# Reading a minibinder's interface with a nucleotidyl transferase domain

The starting design is a 72-residue minibinder that lays two helices against its target, a polymerase nucleotidyl transferase domain-containing protein.

Target sequence: MAKTKEESKIGEIVVELFKQRGLSISKVVVFGSYAAGLQKNDSDIDLIIVSSDFREKSIFEKVELTTGIGWELVKRTKKPFDLMYYSDIEWEEGNSLIINAAKESGKVIYG

Starting binder: SLEAQAEALHFQIQLTDQADDETSKAYDRAVASGKASRERIEALEARLRVLKTKLEGLKEARRAVQREAISQ

Here is the predicted structure of the unmutated complex.
Amino acid sequence: MAKTKEESKIGEIVVELFKQRGLSISKVVVFGSYAAGLQKNDSDIDLIIVSSDFREKSIFEKVELTTGIGWELVKRTKKPFDLMYYSDIEWEEGNSLIINAAKESGKVIYG
Amino acid sequence: SLEAQAEALHFQIQLTDQADDETSKAYDRAVASGKASRERIEALEARLRVLKTKLEGLKEARRAVQREAISQ
């Protein structure tokens, strides 16, 4: 699928912020109403970021590793975000309802 | 601060999302098994309603914080 200018900007910001923290990225995926082209002006952008650095990490540990990323995305894009962080193993196994929805209707914007 | 509020809400949303996902899977397994009691099924349904309502409220609060940050 072709990426929009906004999707490319989101991908670039995520890559930059992950690099600053020494984190790798396997994949960045938009899904939900934004990916379907149904977003309204104030709709959340649903975003999954997949990284091997999230292997065996609790939700708390993932939040610690990613502190500030959501804030910067909101500030730089002027859009609200719903961010989810999964390991590459979690993404591949597909045991989450959210991951399965994203695989079905999501759009990979990086990786 | 707005940033701290957003981070706290993000954490609570992630925990609530995880609980909702786990409960949804438990519900699906219970229904598919044909062996779960009616009481068990009803408890899972009630839990899912609570989790979804909580998640909606948290997401609304996070959206409000994010919009305030955008307006600054």

Helix 1 runs from the target's Trp71, past its hydrophobic Ile59, Phe60 and Val63, to its loop around Asn95. Helix 2 sets basic side chains against the target's Asp42, Asp44 and Asp82, then reaches its Val74 and Pro80.

Every structure and effect described here is computed, not measured. Each variant changes binder residues and is compared with the parent sequence, the best design so far.

## The hydrophobic patch and the Val74 surface

Q: What does E7S/F11W do to the starting design?

A: Predicted affinity falls. Binder Ser7 loses glutamate's contact with target Thr67 and its hydrogen bond to the Gly68 backbone. Binder Trp11 meets the same hydrophobic residues as phenylalanine, but other helix 1 contacts slip. Either the shorter serine or the bulkier ring could be responsible.

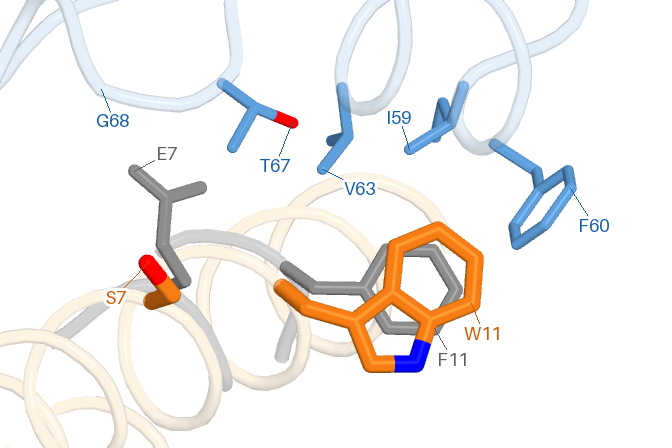
E7S/F11W near target Ile59, Phe60, Val63 and Thr67, with old side chains gray, new ones orange and target residues blue. Each close-up shows one of several predicted models, with close polar atoms joined by dashes; the text goes by what most predictions agree on, which may be fewer bonds.

Q: How does Q66M/R67Y fare on helix 2?

A: It underperforms in silico. Binder Met66 still touches target Val74 and Pro80 but cannot reproduce glutamine's hydrogen bond to the Phe81 backbone. Binder Tyr67 trades a salt bridge with target Asp42 for contacts with Asn41 and Pro80. Both polar losses may matter.

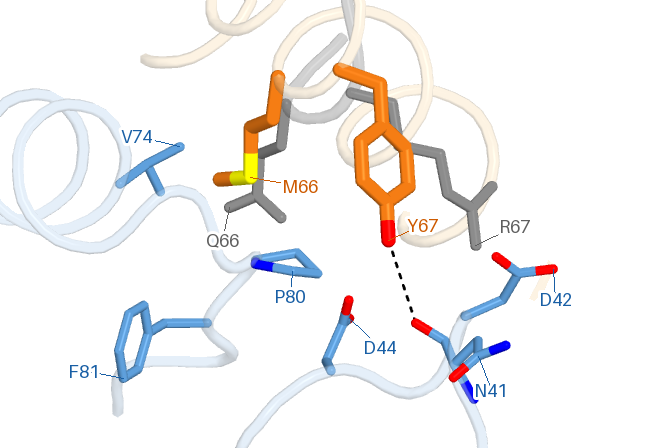
Q66M/R67Y beside target Asp42, Val74, Pro80 and Phe81.

Q: What follows from F11I/I70Q?

A: The pair is expected to hurt. Binder Ile11 keeps target Phe60 and Val63 but loses Ile59, while binder Gln70 keeps target Lys78 but loses Val74 and Lys79. Thinner nonpolar contact at either site could explain the result.

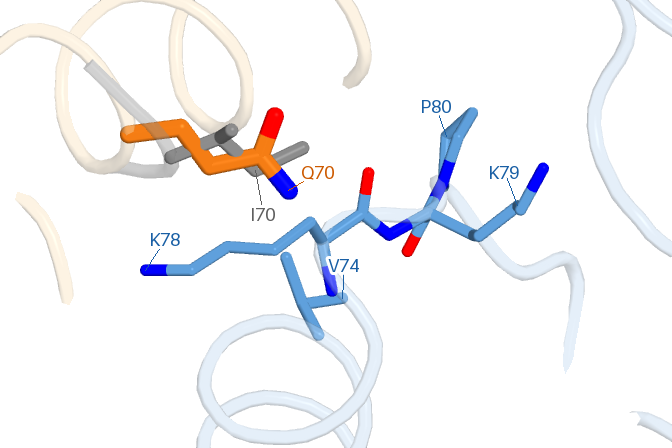
I70Q among target Val74, Lys78, Lys79 and Pro80.

## The central strand and Trp71

Q: What happens with D17F/R62K?

A: Predicted affinity holds about level. Binder Phe17 removes a negative charge near target Asp82 and meets Met84 and Ile98. Binder Lys62 keeps the salt bridge to target Asp82 but drops the one to Asp44. A gain and a loss may cancel, or both may be minor.

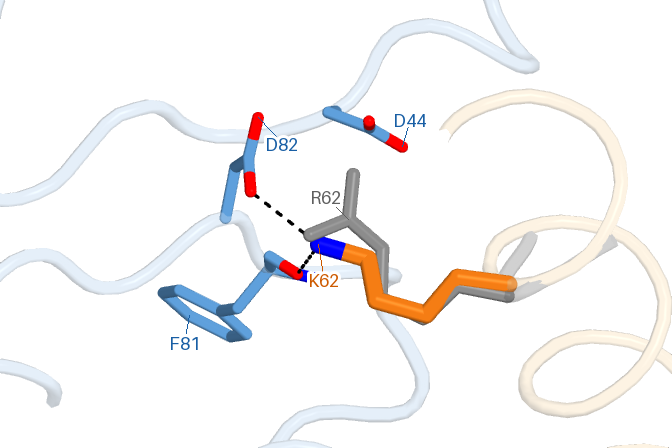
R62K facing target Asp44, Phe81 and Asp82.

Q: How does E3L/Q14H compare with the parent sequence?

A: Predicted affinity falls sharply. Binder Leu3 stays against target Trp71. Binder His14 retains glutamine's partners, target Ile59 and the Leu83 backbone, and adds Met84. Although binder Leu15 leaves target Ile59, the contacts do not explain so large a drop.

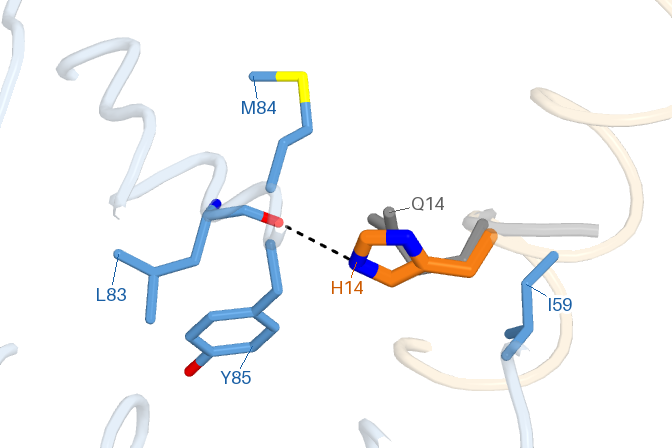
Q14H beside target Ile59, Leu83, Met84 and Tyr85.

Q: What is the effect of E3R/S24G?

A: The variant roughly ties in silico. Binder residue 3 rests on target Trp71 with either charge, and binder residue 24 only grazes target Leu97 before and after.

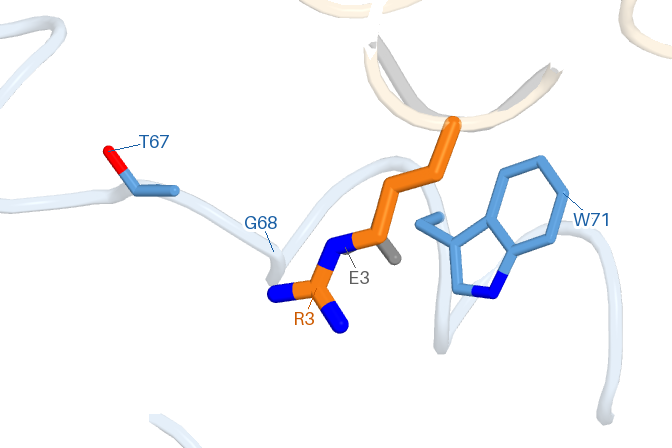
E3R near target Thr67, Gly68 and Trp71.

## The acidic loop

Q: What does E3M/R63M do?

A: It is expected to make little difference. Binder Met3 keeps the contact with target Trp71. Binder Met63 gives up the salt bridge to target Asp44 but lies against that residue and Pro80, so close packing may substitute for charge pairing here.

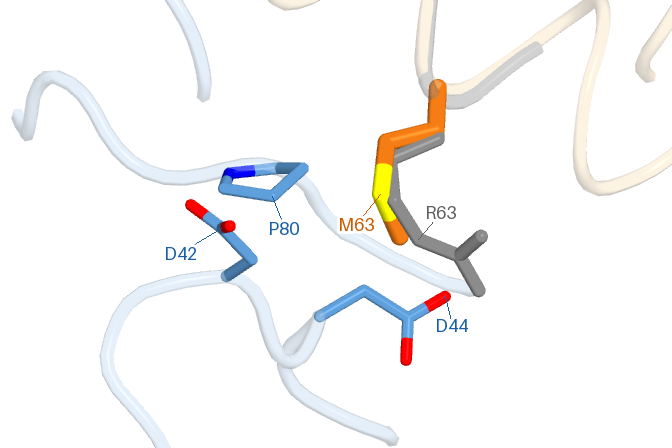
R63M against target Asp42, Asp44 and Pro80.

Q: And E3D/R63Y, at the same positions?

A: Predicted affinity hardly moves. Binder Asp3 still meets target Trp71. Binder Tyr63 replaces the salt bridge with a hydrogen bond to target Asp42's backbone and contacts with Asp42 and Pro80. Elsewhere, binder His10 and Lys25 lose some packing.

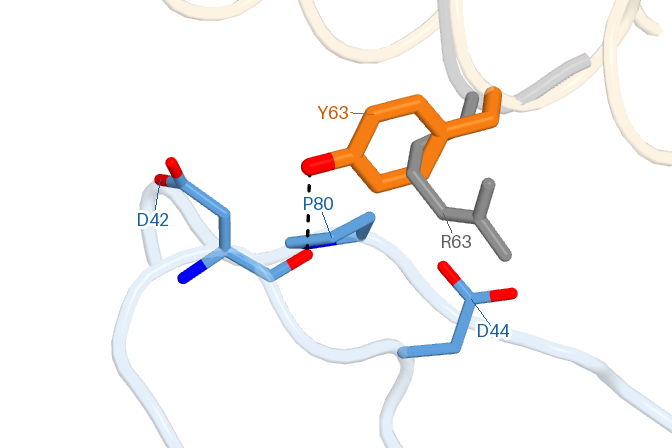
R63Y beside target Asp42, Asp44 and Pro80.

Q: How does R62H/R63Y fare?

A: It outperforms the starting design in silico and becomes the parent sequence. Binder His62 abandons arginine's salt bridges to target Asp44 and Asp82 and only brushes Phe81. Binder Tyr63 sits as in the previous variant, and binder His10 gains a hydrogen bond to target Leu83's backbone. The contacts do not readily explain the gain, and neither change is tested alone.

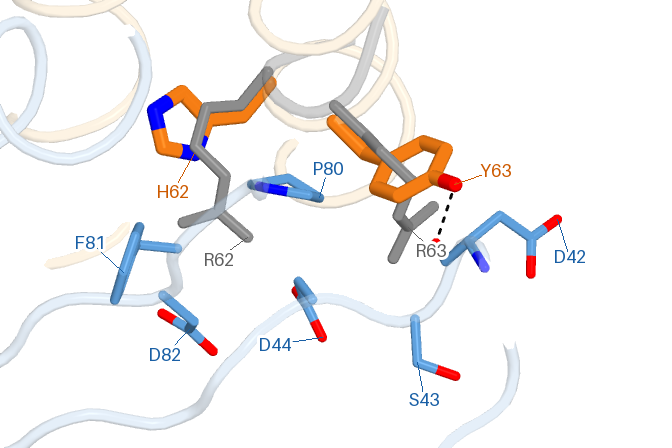
R62H/R63Y near target Asp42, Asp44, Pro80, Phe81 and Asp82.

## Helix 1 and the tip of helix 2

Q: What does F11G/D21Y do to this parent sequence?

A: Predicted affinity stays about the same. Binder Gly11 has no side chain to fill the hydrophobic patch. Binder Tyr21 keeps contact with target Ser96, reaches Glu90 and Asn95, and hydrogen-bonds to Glu93. These additions may offset the missing phenylalanine, or that ring may contribute less than its contacts suggest.

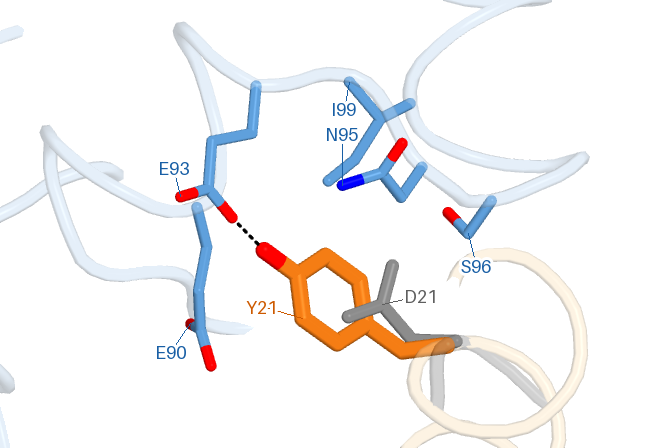
D21Y near target Glu90, Glu93, Asn95 and Ser96, with the old binder overlaid on the new pose.

Q: What comes of S24W/Q66W?

A: This pair is expected to hurt badly. Binder Trp24 makes fuller contact with target Leu97. Binder Trp66 spreads onto target Gly70 and Trp71 but forfeits the hydrogen bond to Phe81's backbone. The Met66 variant loses that bond too, which suggests it matters more than added bulk.

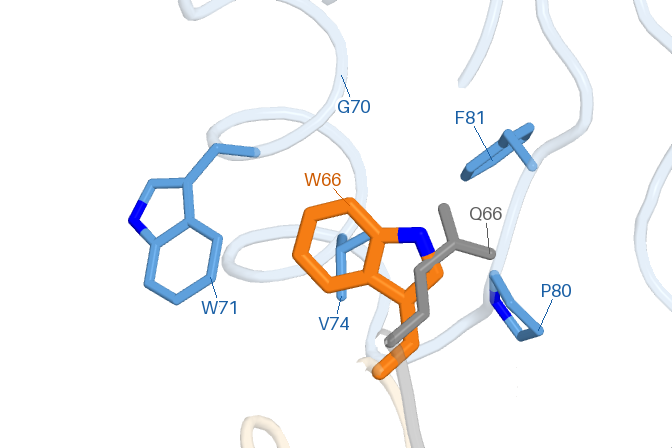
Q66W among target Gly70, Trp71, Val74, Pro80 and Phe81.

Q: How does K59R/I70D compare?

A: It underperforms by a wide margin in silico, and the binder can no longer be placed reliably. In the parent sequence, Lys59 pairs with target Asp82, and Ile70 lies against target Val74, Lys78 and Lys79. Aspartate may be a poor replacement for that nonpolar contact, despite the nearby lysines.

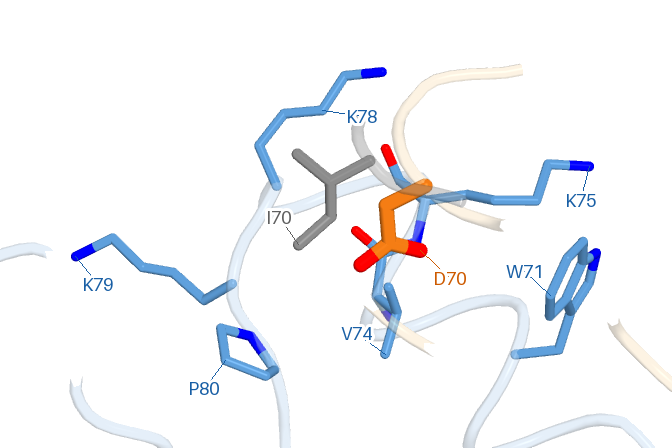
I70D near target Val74, Lys78 and Lys79, with the variant superimposed on the parent's pose.

Q: What about H10I/I70D?

A: Predicted affinity again falls steeply, with no dependable placement. Binder His10 had hydrogen-bonded to target Leu83 and touched Tyr85, so its loss may contribute. Still, I70D is common to both collapses and is the likelier cause.

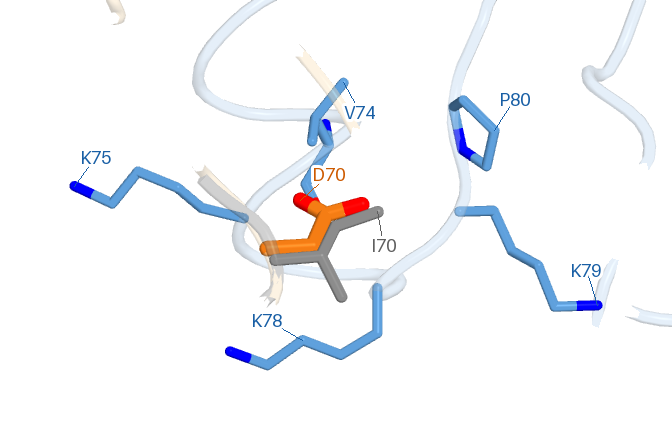
I70D beside target Val74, Lys78 and Pro80, with the variant overlaid on the parent's pose.

Q: What happens with E3R/F11L?

A: Predicted affinity rises sharply, and both changes enter the parent sequence. Binder Arg3 stays on target Trp71. Binder Leu11 touches only Phe60 of the target's patch, while binder Leu15 gains target Phe60 and binder Gln14 gains target Met84. Leucine may let the helix settle differently. The earlier tie for E3R/S24G points toward F11L, without isolating it.

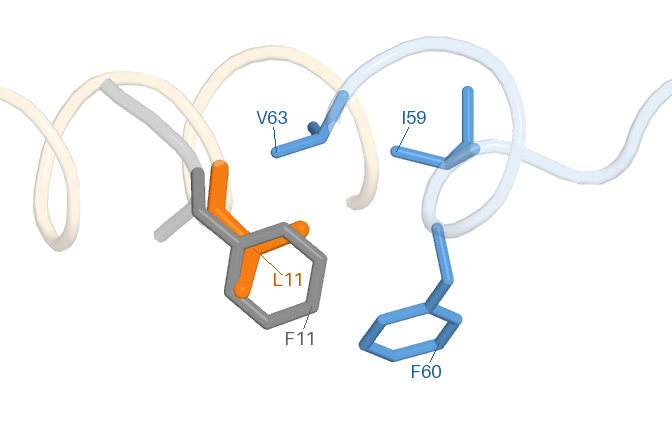
F11L against target Ile59, Phe60 and Val63.

## Around Asp82 and Ile98

Q: What is the effect of K59R/Y63R?

A: The result is about even in silico. Binder Arg59 leaves target Ile98 and forms salt bridges with Asp46 and Asp82. Binder Arg63 exchanges target Asp42 and Pro80 for bridges with Asp44 and Asp82. Charged groups must shed water to pair, which may limit their net benefit.

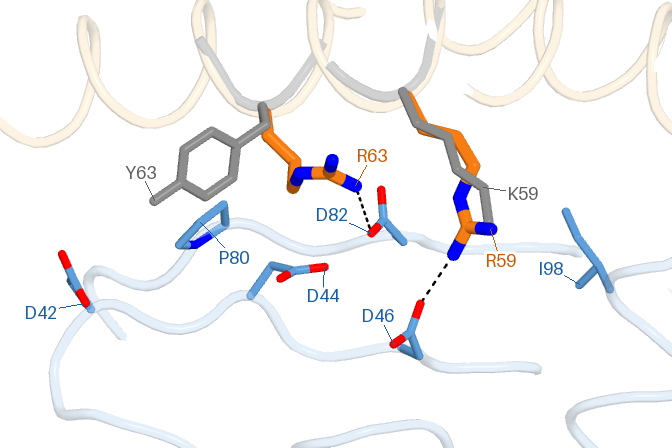
K59R/Y63R near target Asp42, Asp44, Asp46, Asp82 and Ile98.

Q: How does L15F/D17I fare?

A: It is expected to hurt. Binder Phe15 keeps target Ile59 but loses Phe60. In this parent sequence, Asp17 hydrogen-bonds to target Tyr86 and Ser96, and isoleucine loses those bonds while still touching target Met84 and Ile98. Binder Asp20 also loses contacts, so the cost may be spread along the helix.

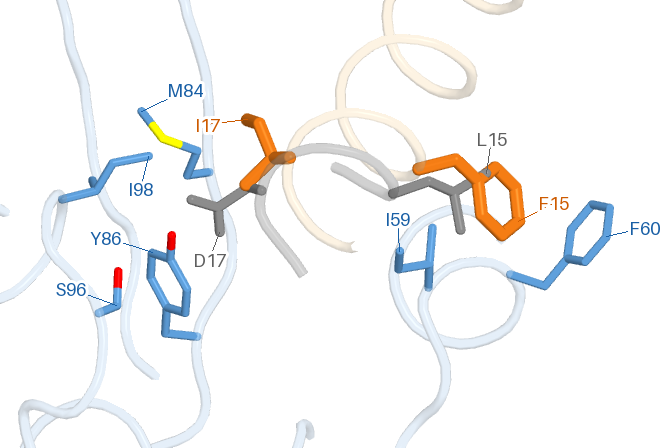
L15F/D17I beside target Ile59, Phe60, Tyr86, Ser96 and Ile98.

Q: What does S24A/K59R do?

A: Predicted affinity is essentially unchanged. Binder Ala24 still touches target Asn95 but lacks serine's hydrogen bond to its backbone. Binder Arg59 again trades target Ile98 for salt bridges to Asp46 and Asp82, with no evident advantage.

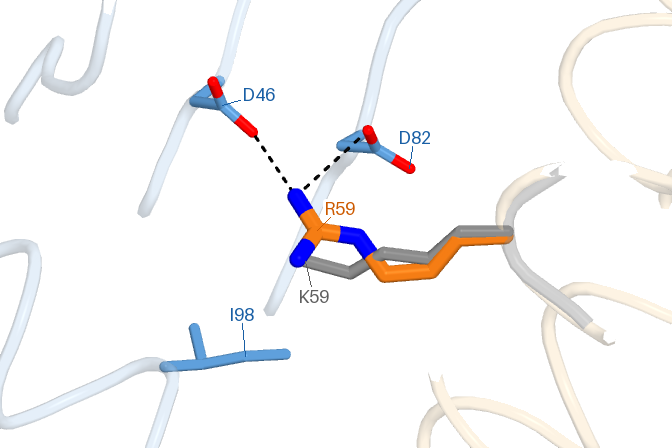
K59R facing target Asp46, Asp82 and Ile98.

Q: What follows from L11I/D17N?

A: The variant underperforms in silico. Binder Ile11 adds target Val63 to its Phe60 contact. Binder Asn17 keeps only target Ile98, losing Met84 and the hydrogen bonds to Tyr86 and Ser96. That echoes D17I, but Ile11 also appears in an earlier losing pair, so either change could be at fault.

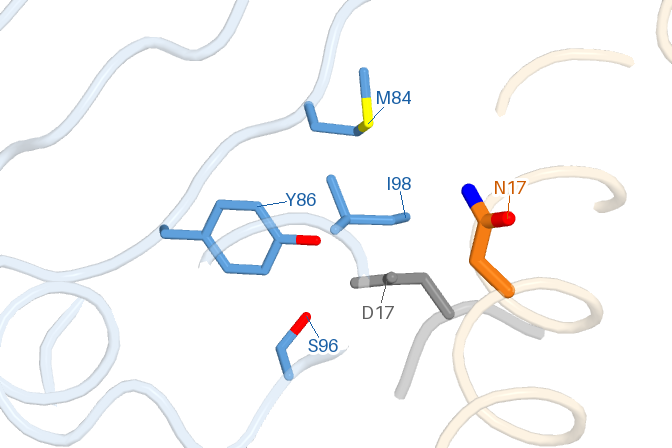
D17N among target Met84, Tyr86, Ser96 and Ile98.

## Trp71 and Leu97

Q: How does R3V/D20Q compare with the parent sequence?

A: Predicted affinity falls a long way. Binder Val3 still meets target Trp71. Binder Gln20 loses aspartate's contact with target Ser96 and its hydrogen bond to the Leu97 backbone, and binder Asp17 loses its bond to target Tyr86. Since position 3 accepts several side chains, D20Q is the more plausible cause, though valine's poor fit in helices may contribute.

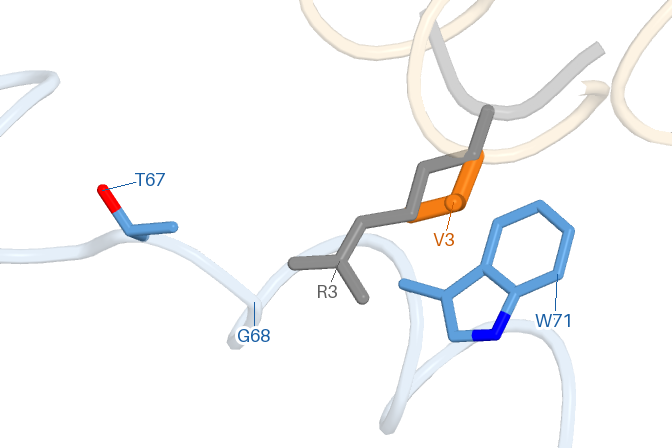
R3V near target Thr67, Gly68 and Trp71.

## The whole interface

The best design carries E3R/F11L/R62H/R63Y. It far outperforms the start in silico, and its interface is modelled with confidence.

Final binder: SLRAQAEALHLQIQLTDQADDETSKAYDRAVASGKASRERIEALEARLRVLKTKLEGLKEAHYAVQREAISQ

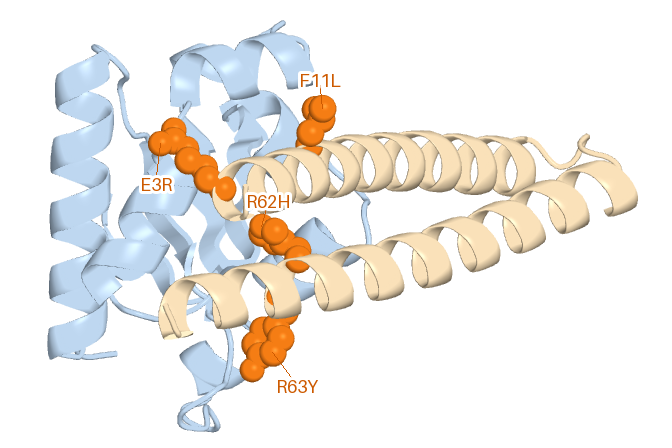
The final complex, with the target pale blue, the binder pale orange and the E3R/F11L/R62H/R63Y side chains as orange spheres.

Because every variant pairs two changes, preferences at single positions are inferences. On helix 1, the predictions favor leucines at binder positions 11 and 15 against the target's Ile59 and Phe60 patch, with binder His10 and Gln14 beside the target strand carrying Leu83 and Met84. Further along, they favor aspartates at binder positions 17 and 20, whose short side chains suit hydrogen bonding to target Tyr86, Ser96 and the Leu97 backbone. Binder position 3 covers target Trp71 with a variety of side chains.

On helix 2, they favor binder Gln66 for its bond to target Phe81's backbone, and a nonpolar Ile70 against target Val74. Binder His62 and Tyr63 together are preferred to the original arginines, while extra salt bridges from positions 59 and 63 bring no clear predicted gain.

Above all, the predictions argue against aspartate at binder position 70. They also counsel against isoleucine at 11, histidine at 14, hydrophobic replacements at 66, and giving up the aspartates at 17 and 20.